Designing a minibinder for a Flavobacterium DUF3859 domain-containing protein

Target sequence: MKIVDHKQTWEGFFTYPSDDDYSDQDLEVTFKMELIFNENSFTGTSRDSESEHIFEEPTIVKGFIEDNKISFILNYPCYYYRDEDGNIQIDKDLPHPIVEYLGYYDEYEKKYSGTWEIIIHEEKISEDNFLEEFIYGDFEMQRIK

Starting binder, 70 residues: MVTREEAIEIAKEIARKYGVNTDEVEVEISVDENGEEYWDVYFPKEKSPFGSPFAFGARPLRVRIPIRIN

The site centres on the target strand from Asn129 to Tyr136, which pairs with the binder's third strand. The binder's first helix rests near target Ile125, and a long binder loop reaches toward target Tyr79, Tyr81 and Ile120. All structures and binding effects here are predicted, not measured. Each step mutates the running best, which is initially the starting binder.

Step 1. Binder Phe54 rests against target Tyr79, Tyr81 and Ile120, while binder Arg62 forms salt bridges with target Glu117 and Glu132. What consequence do F54Y and R62Y have for binding?

Prediction: Binding becomes weaker. The variant has no reliable pose, though losing the salt bridges is a plausible cause.

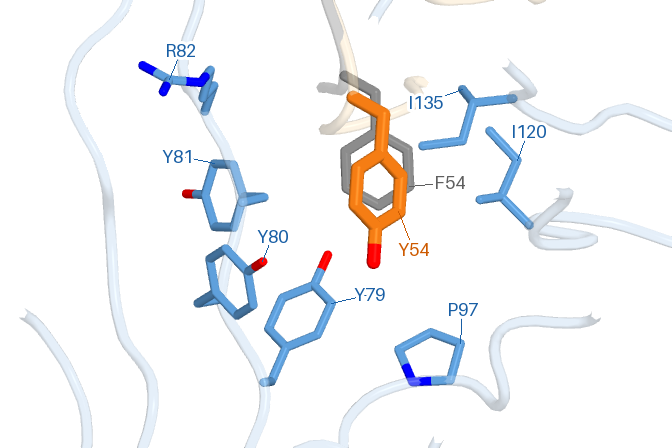
F54Y near target Tyr79, Tyr81 and Ile120, with the old side chain gray, the new one orange and target residues blue. Only one of the repeated predictions is pictured each time, with dashes for its possible hydrogen bonds; some don't hold up in repeat predictions, and the text doesn't count them.

Step 2. Binder Tyr18 touches target Glu123, Ile125 and Leu131. Along the loop from Phe54, binder Phe56 meets target Tyr16 and Arg82, and Ala58 meets target Tyr136. Do Y18H, F54Y, F56E and A58L help or hurt?

Prediction: Neither. The pose is too uncertain to explain why, and the starting binder stays.

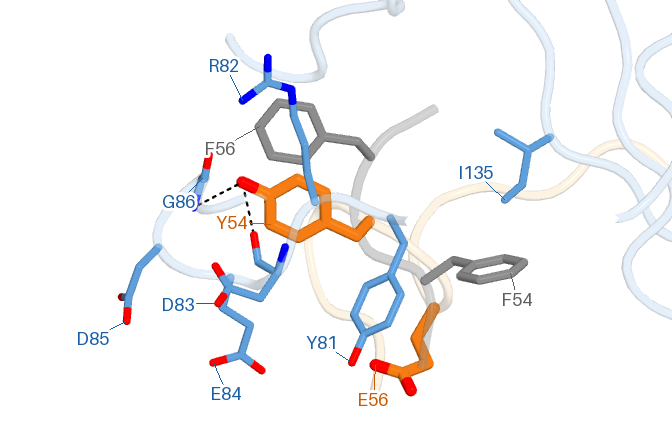
F54Y and F56E near target Tyr81, Arg82 and Glu84.

Step 3. Binder Phe50 lies against target His121, Glu123, Leu131 and Glu133. Does F50A, with F54Y, F56M and A58E in the same loop, gain or lose affinity?

Prediction: It loses affinity. No dependable pose emerges, and no single mutation can be blamed.

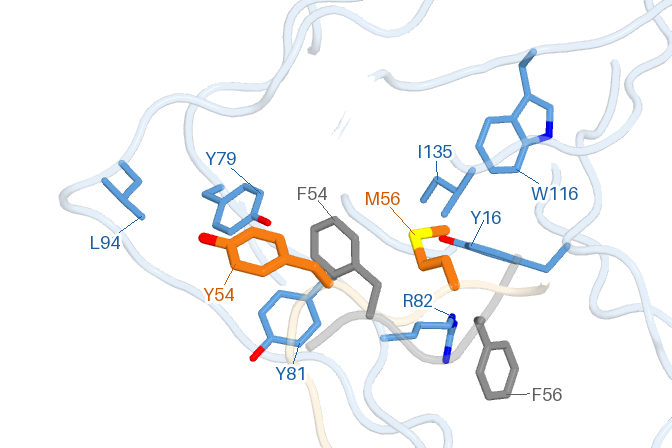
F54Y and F56M laid onto the earlier pose, near target Tyr16, Tyr81 and Arg82.

Step 4. Binder Ser52 grazes target Ile120 and Glu133, and Phe56 leans on target Tyr16 and Arg82. Will the target be bound less tightly after S52R and F56I?

Prediction: Yes, less tightly. A bulky arginine or branched isoleucine might disturb the loop, but the placement is unresolved.

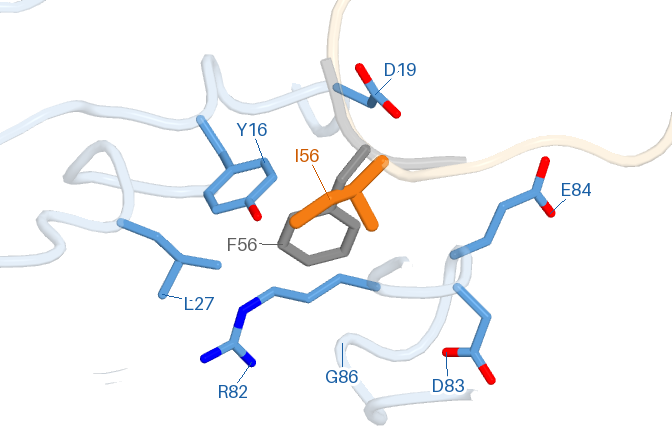
F56I near target Tyr16 and Arg82.

Step 5. Binder Phe50 and Arg59 both meet target Glu133, the arginine through a salt bridge. Does the F50N, R59D variant retain less affinity than the running best?

Prediction: Yes, it retains less. Aspartate may be repelled by this acidic stretch of the target, although there is no trustworthy pose to check.

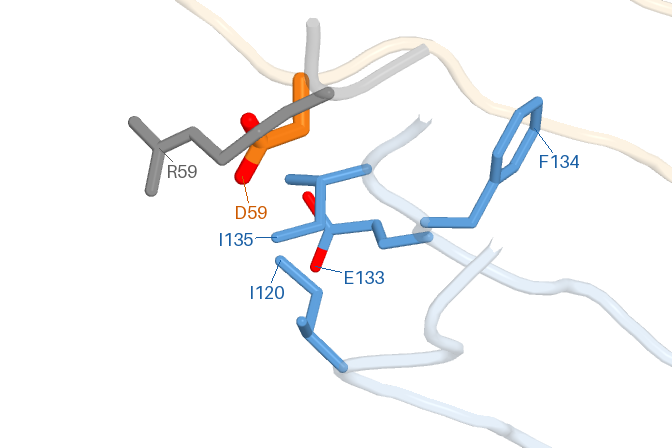
R59D near target Glu133 and Ile135.

Step 6. Binder Tyr38, in the second strand, has no lasting target contact. Pro60, in the third, touches target Phe134 and Tyr136. Do Y38W and P60K make the binder stick better?

Prediction: Yes, binding improves greatly, and this becomes the running best. Trp38 reaches target Phe130, while Lys60 keeps the proline's contacts, including a backbone hydrogen bond to target Phe134. The loop also gains packing on target Leu27, Asp83 and Ile120. A larger ring and a strand freed of proline could both contribute.

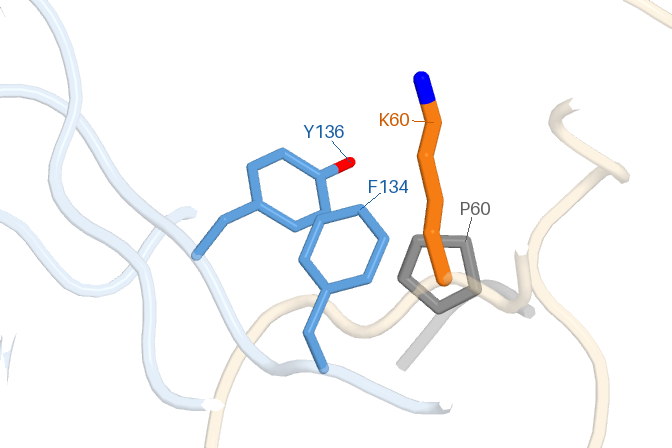
P60K beside target Phe134 and Tyr136.

Step 7. Binder Phe54 now sits among target Tyr79, Tyr81, Pro97, Ile120 and Ile135, and Lys60 lies on target Phe134 and Tyr136. What do F54Y and K60E do to binding?

Prediction: Binding is about unchanged, and neither mutation is kept. Tyr54 preserves most of the ring's packing and Glu60 keeps the backbone bond, suggesting that charge at 60 matters little here.

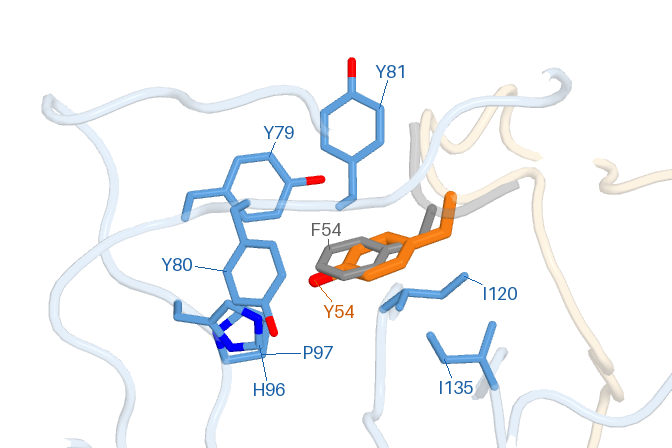
F54Y among target Tyr79, Tyr81, Pro97 and Ile120.

Step 8. Besides those contacts of Phe54 and Lys60, binder Ser52 touches target Ile120, and Ala58 touches target Pro17 and Tyr136. Do S52L, F54I, A58M and K60N help or hurt?

Prediction: They hurt. Three of the positions keep their partners, but Ile54 finds no stable contact and binder Pro53 leaves target Tyr81. Isoleucine probably cannot fill the space that an aromatic ring does.

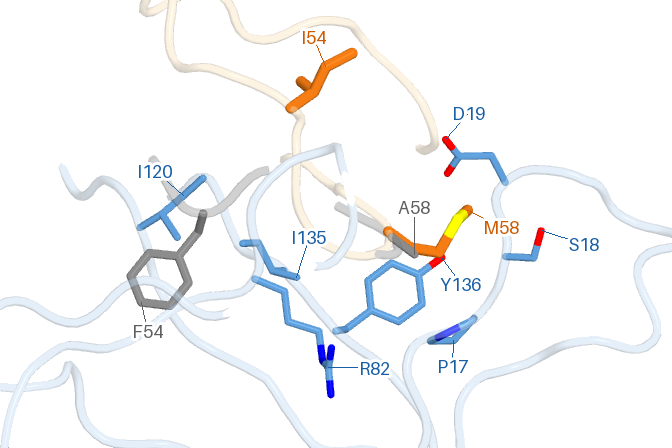
A58M and F54I with target Pro17, Ile120 and Tyr136.

Step 9. Binder Ser48 hydrogen-bonds to target Glu133, and Ser52 touches target Ile120. Binder Arg62 holds target Glu117 and Glu132, while Arg64 pairs with the backbone of target Phe130. Is affinity gained or lost with S48R, S52M, R62N and R64T?

Prediction: Much affinity is lost. The pose is uncertain, but removing two arginines from beside an acidic patch is a likely contributor.

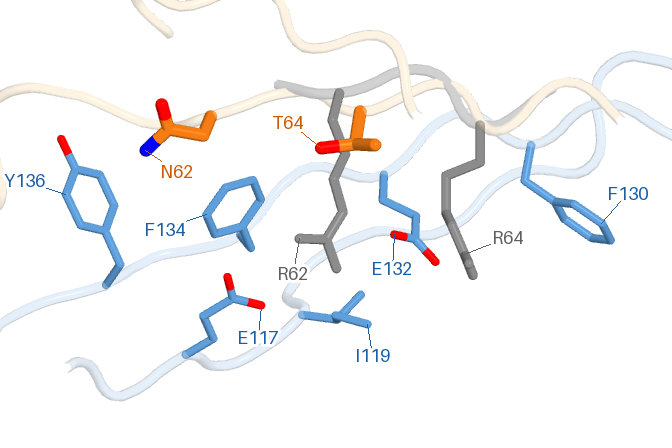
R62N and R64T laid onto the earlier pose, near target Glu117, Phe130 and Glu132.

Step 10. Binder Tyr42 touches target Phe134, while Lys45 has no regular partner. Ala58 bonds to the backbone of target Tyr136, and Arg59 pairs with target Glu133. Do Y42E, K45L, A58G and R59Y make the binder stick better?

Prediction: Yes, binding improves, and all four carry forward. Tyr59 lies on target Ile120 and Ile135, and Leu45 on target Glu133. This packing may outweigh the lost salt bridge, the faint contacts of Gly58 and the closeness of Glu42 to the like-charged target Glu117.

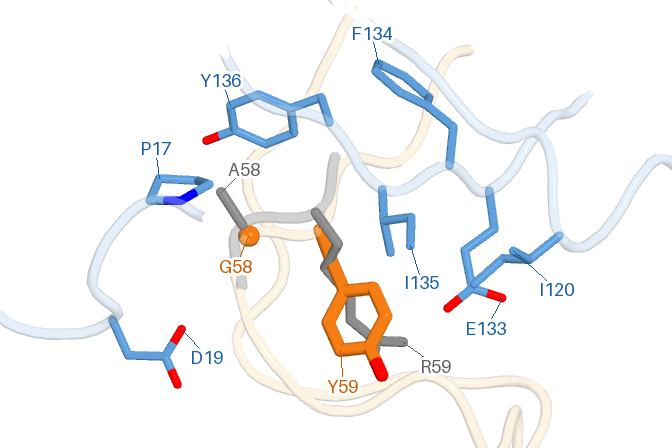
A58G and R59Y near target Ile120, Ile135 and Tyr136.

Step 11. Binder Trp38 touches target Phe130, and Phe50 covers target His121, Leu131 and Glu133. Gly58 only brushes the target, and Pro66 meets target Asp128. What consequence do W38M, F50E, G58A and P66L have?

Prediction: Binding becomes stronger, giving a new running best with a shifted pose. Met38 still touches target Phe130, Glu50 keeps target His121, and Ala58 bonds to the backbone of target Arg82. Leu66 forms a backbone hydrogen bond with target Phe130.

The strand pairing has slid by two residues: binder Arg62 now pairs with target Phe134, and binder Arg64 takes over the salt bridges to target Glu117 and Glu132. Leucine has the backbone NH that proline lacks, which may favor this arrangement, though its effect is not isolated.

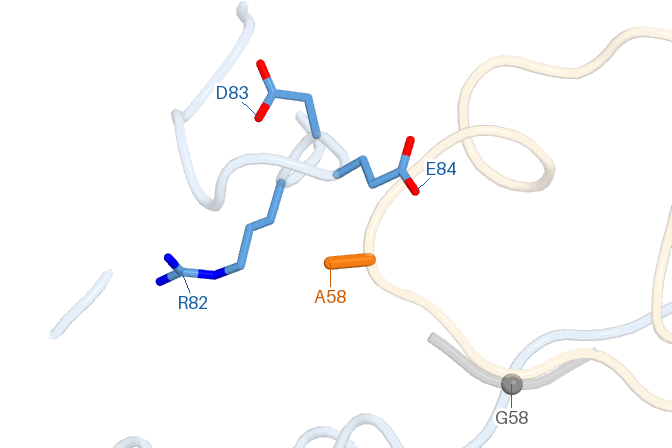
G58A near target Arg82, with the old binder laid onto the new pose.

Step 12. Binder Pro53 rests on target Tyr79 and Tyr81. Tyr59 now nestles among target Tyr16, Tyr81, Arg82 and Ile135, hydrogen-bonding to that arginine's backbone. Do P53I and Y59E help or hurt?

Prediction: They hurt. Ile53 has no consistent contact, and Glu59 keeps only target Ile135. Lost packing against the target's tyrosines is the likely cost.

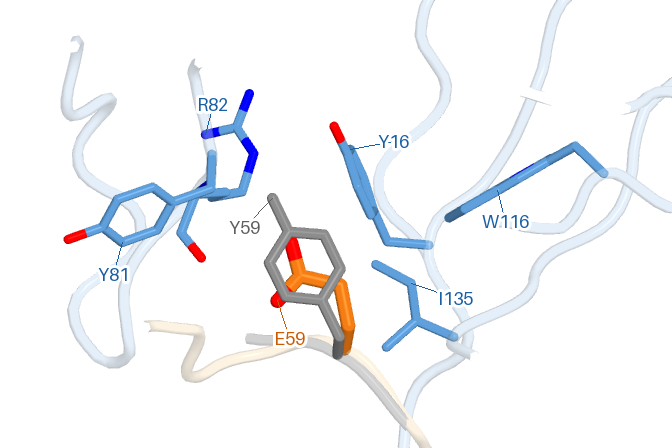
Y59E among target Tyr16, Tyr81, Arg82 and Ile135.

Step 13. Binder Phe54 and Tyr59 share target Tyr81 and Ile135, Ala58 holds target Arg82, and Arg64 bridges target Glu117 and Glu132. Does a variant with F54Y, A58G, Y59P and R64M gain or lose affinity?

Prediction: It loses a great deal. Tyr54 and Gly58 hardly reach the target. Pro59 touches target Tyr16, Trp116 and Ile135 but lacks the bond to target Arg82, and Met64 keeps its backbone pairing without the salt bridges. The loop and strand losses probably add up.

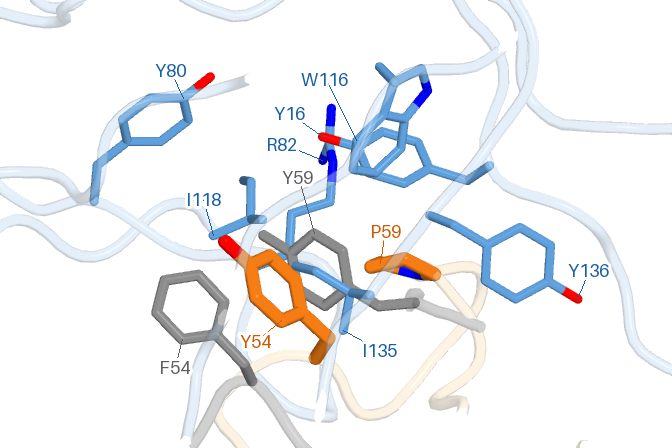
F54Y and Y59P near target Tyr16, Trp116 and Ile135, with the old binder laid onto the new pose.

Step 14. In the binder's helix, Ile10 skims target Asn129 and Tyr18 touches target Leu131. Will the target be bound less tightly after I10L and Y18R?

Prediction: No, about equally tightly, and the running best stays. Leu10 remains peripheral, while Arg18 keeps its packing and adds a salt bridge to target Glu123. Losses elsewhere, including the bond from binder Ser48 to target Glu133, may offset that gain.

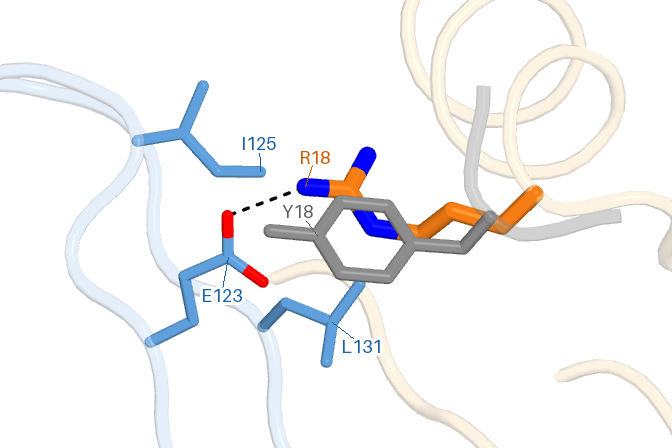
Y18R near target Glu123, Ile125 and Leu131.

Step 15. Binder Tyr59 lies between target Tyr16, Tyr81 and Ile135. Binder Arg68 forms a salt bridge with target Asp128 and bonds to the backbone there and at target Glu127. Does the Y59E, R68E variant retain less affinity?

Prediction: Yes, far less. In a different pose, Glu59 lies along target Phe134 to Tyr136 and Glu68 makes no lasting contact. Repulsion from the acidic target loop plausibly compounds the loss of the ring.

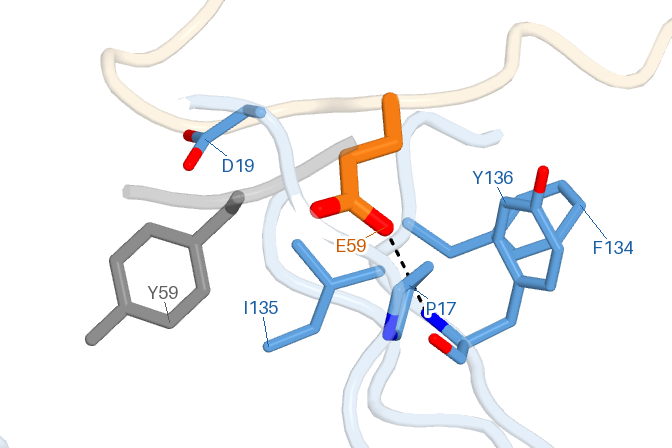
Y59E near target Phe134, Ile135 and Tyr136, with the old binder laid onto the new pose.

Step 16. Binder Tyr18 leans on target Leu131, and Tyr59 both touches and hydrogen-bonds to target Arg82. Do Y18M and Y59L make the binder stick better?

Prediction: No, binding worsens. The pose shifts, with Met18 still on target Leu131 but Leu59 moved to target Phe134. Hydrophobicity alone seems not to replace tyrosine at 59.

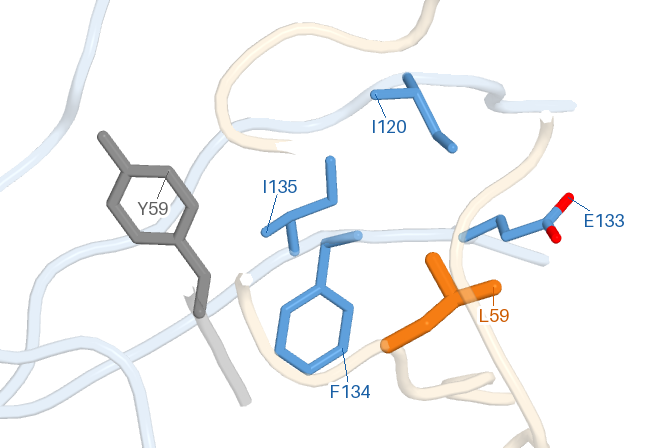
Y59L near target Phe134 and Ile135, with the old binder laid onto the new pose.

Step 17. Binder Leu45 touches target Glu133, and Ala58 touches target Arg82. Binder Arg62 and Arg64 pair with target Phe134 and Glu132, respectively. What consequence do L45Q, A58S, R62V and R64P have?

Prediction: Binding becomes much weaker. The variant cannot be placed reliably, but proline at 64 would be expected to remove the salt bridges and interrupt strand pairing.

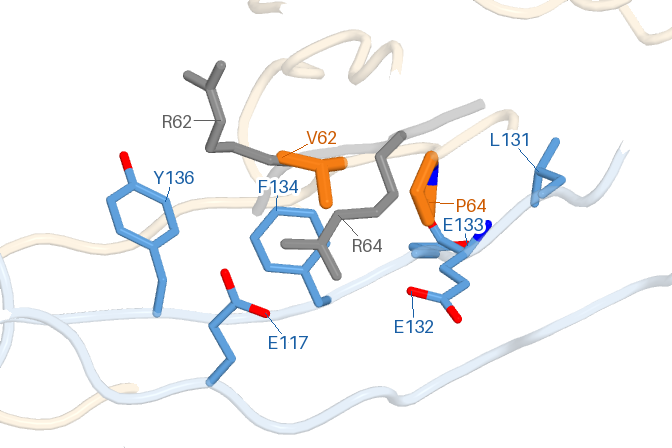
R64P and R62V laid onto the earlier pose, near target Glu117, Glu132 and Phe134.

Step 18. Binder Ile14 touches target Ile125 and Asn129, and Ser48 bonds to target Glu133. Arg64 and Leu66 pair with target Glu132 and Phe130. Do I14Y, S48T, R64S and L66V help or hurt?

Prediction: They hurt badly. With no convincing pose the cause stays open, though serine cannot replace the salt bridges of Arg64.

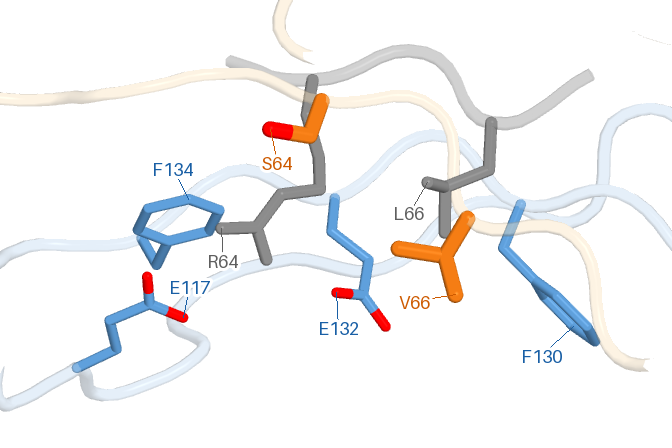
R64S and L66V near target Glu117, Phe130 and Glu132.

Step 19. Binder Ile65 rests on target Leu131, and Leu66 on target Phe130 and Glu132. Does the I65V, L66P variant gain or lose affinity?

Prediction: It loses affinity. The pose shifts, Val65 only grazes target Asn129, and Pro66 meets target Asp128 without the backbone bond to target Phe130. Proline probably cuts the strand pairing short.

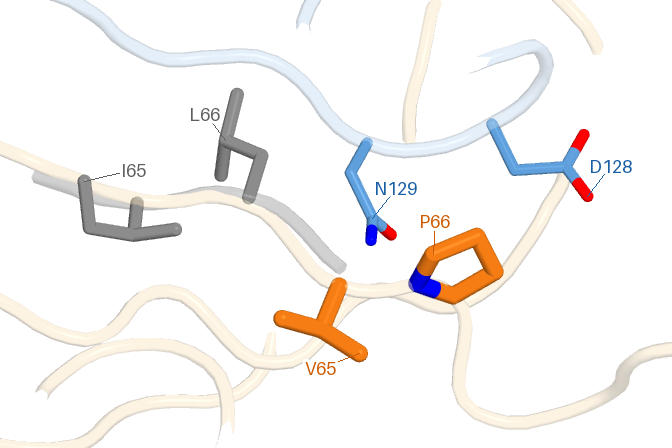
L66P and I65V near target Asp128 and Asn129, with the old binder laid onto the new pose.

The best design overall comes from step 11 and is predicted to bind far better than the start, with a confidently modelled interface. It carries Y38M, Y42E, K45L, F50E, R59Y, P60K and P66L.

Final binder: MVTREEAIEIAKEIARKYGVNTDEVEVEISVDENGEEMWDVEFPLEKSPEGSPFAFGAYKLRVRILIRIN

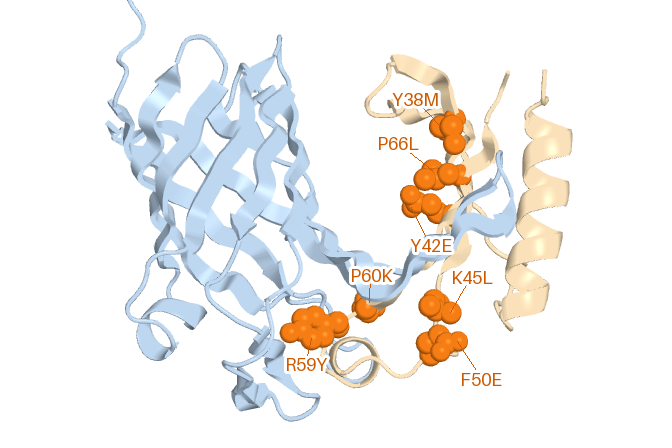
The final complex, with the target pale blue, the binder pale orange and side chains that differ from the start as orange spheres.

The predictions favor a binder whose third strand pairs with the target through positions 62, 64, 66 and 68. They favor arginine facing the acidic spots, at 64 for target Glu117 and Glu132 and at 68 for target Asp128, and nonpolar side chains at 38 and 66 against target Phe130. In the binder loop, they favor an aromatic ring at 54 among target Tyr79, Tyr81 and Ile120, and tyrosine at 59 to combine packing with a hydrogen bond to target Arg82.

The changes to avoid appear to be proline in the pairing strand, loss of those arginines, and nonaromatic replacements for binder Phe54 or Tyr59. Because the mutations come in groups, each of these single-position preferences remains an inference.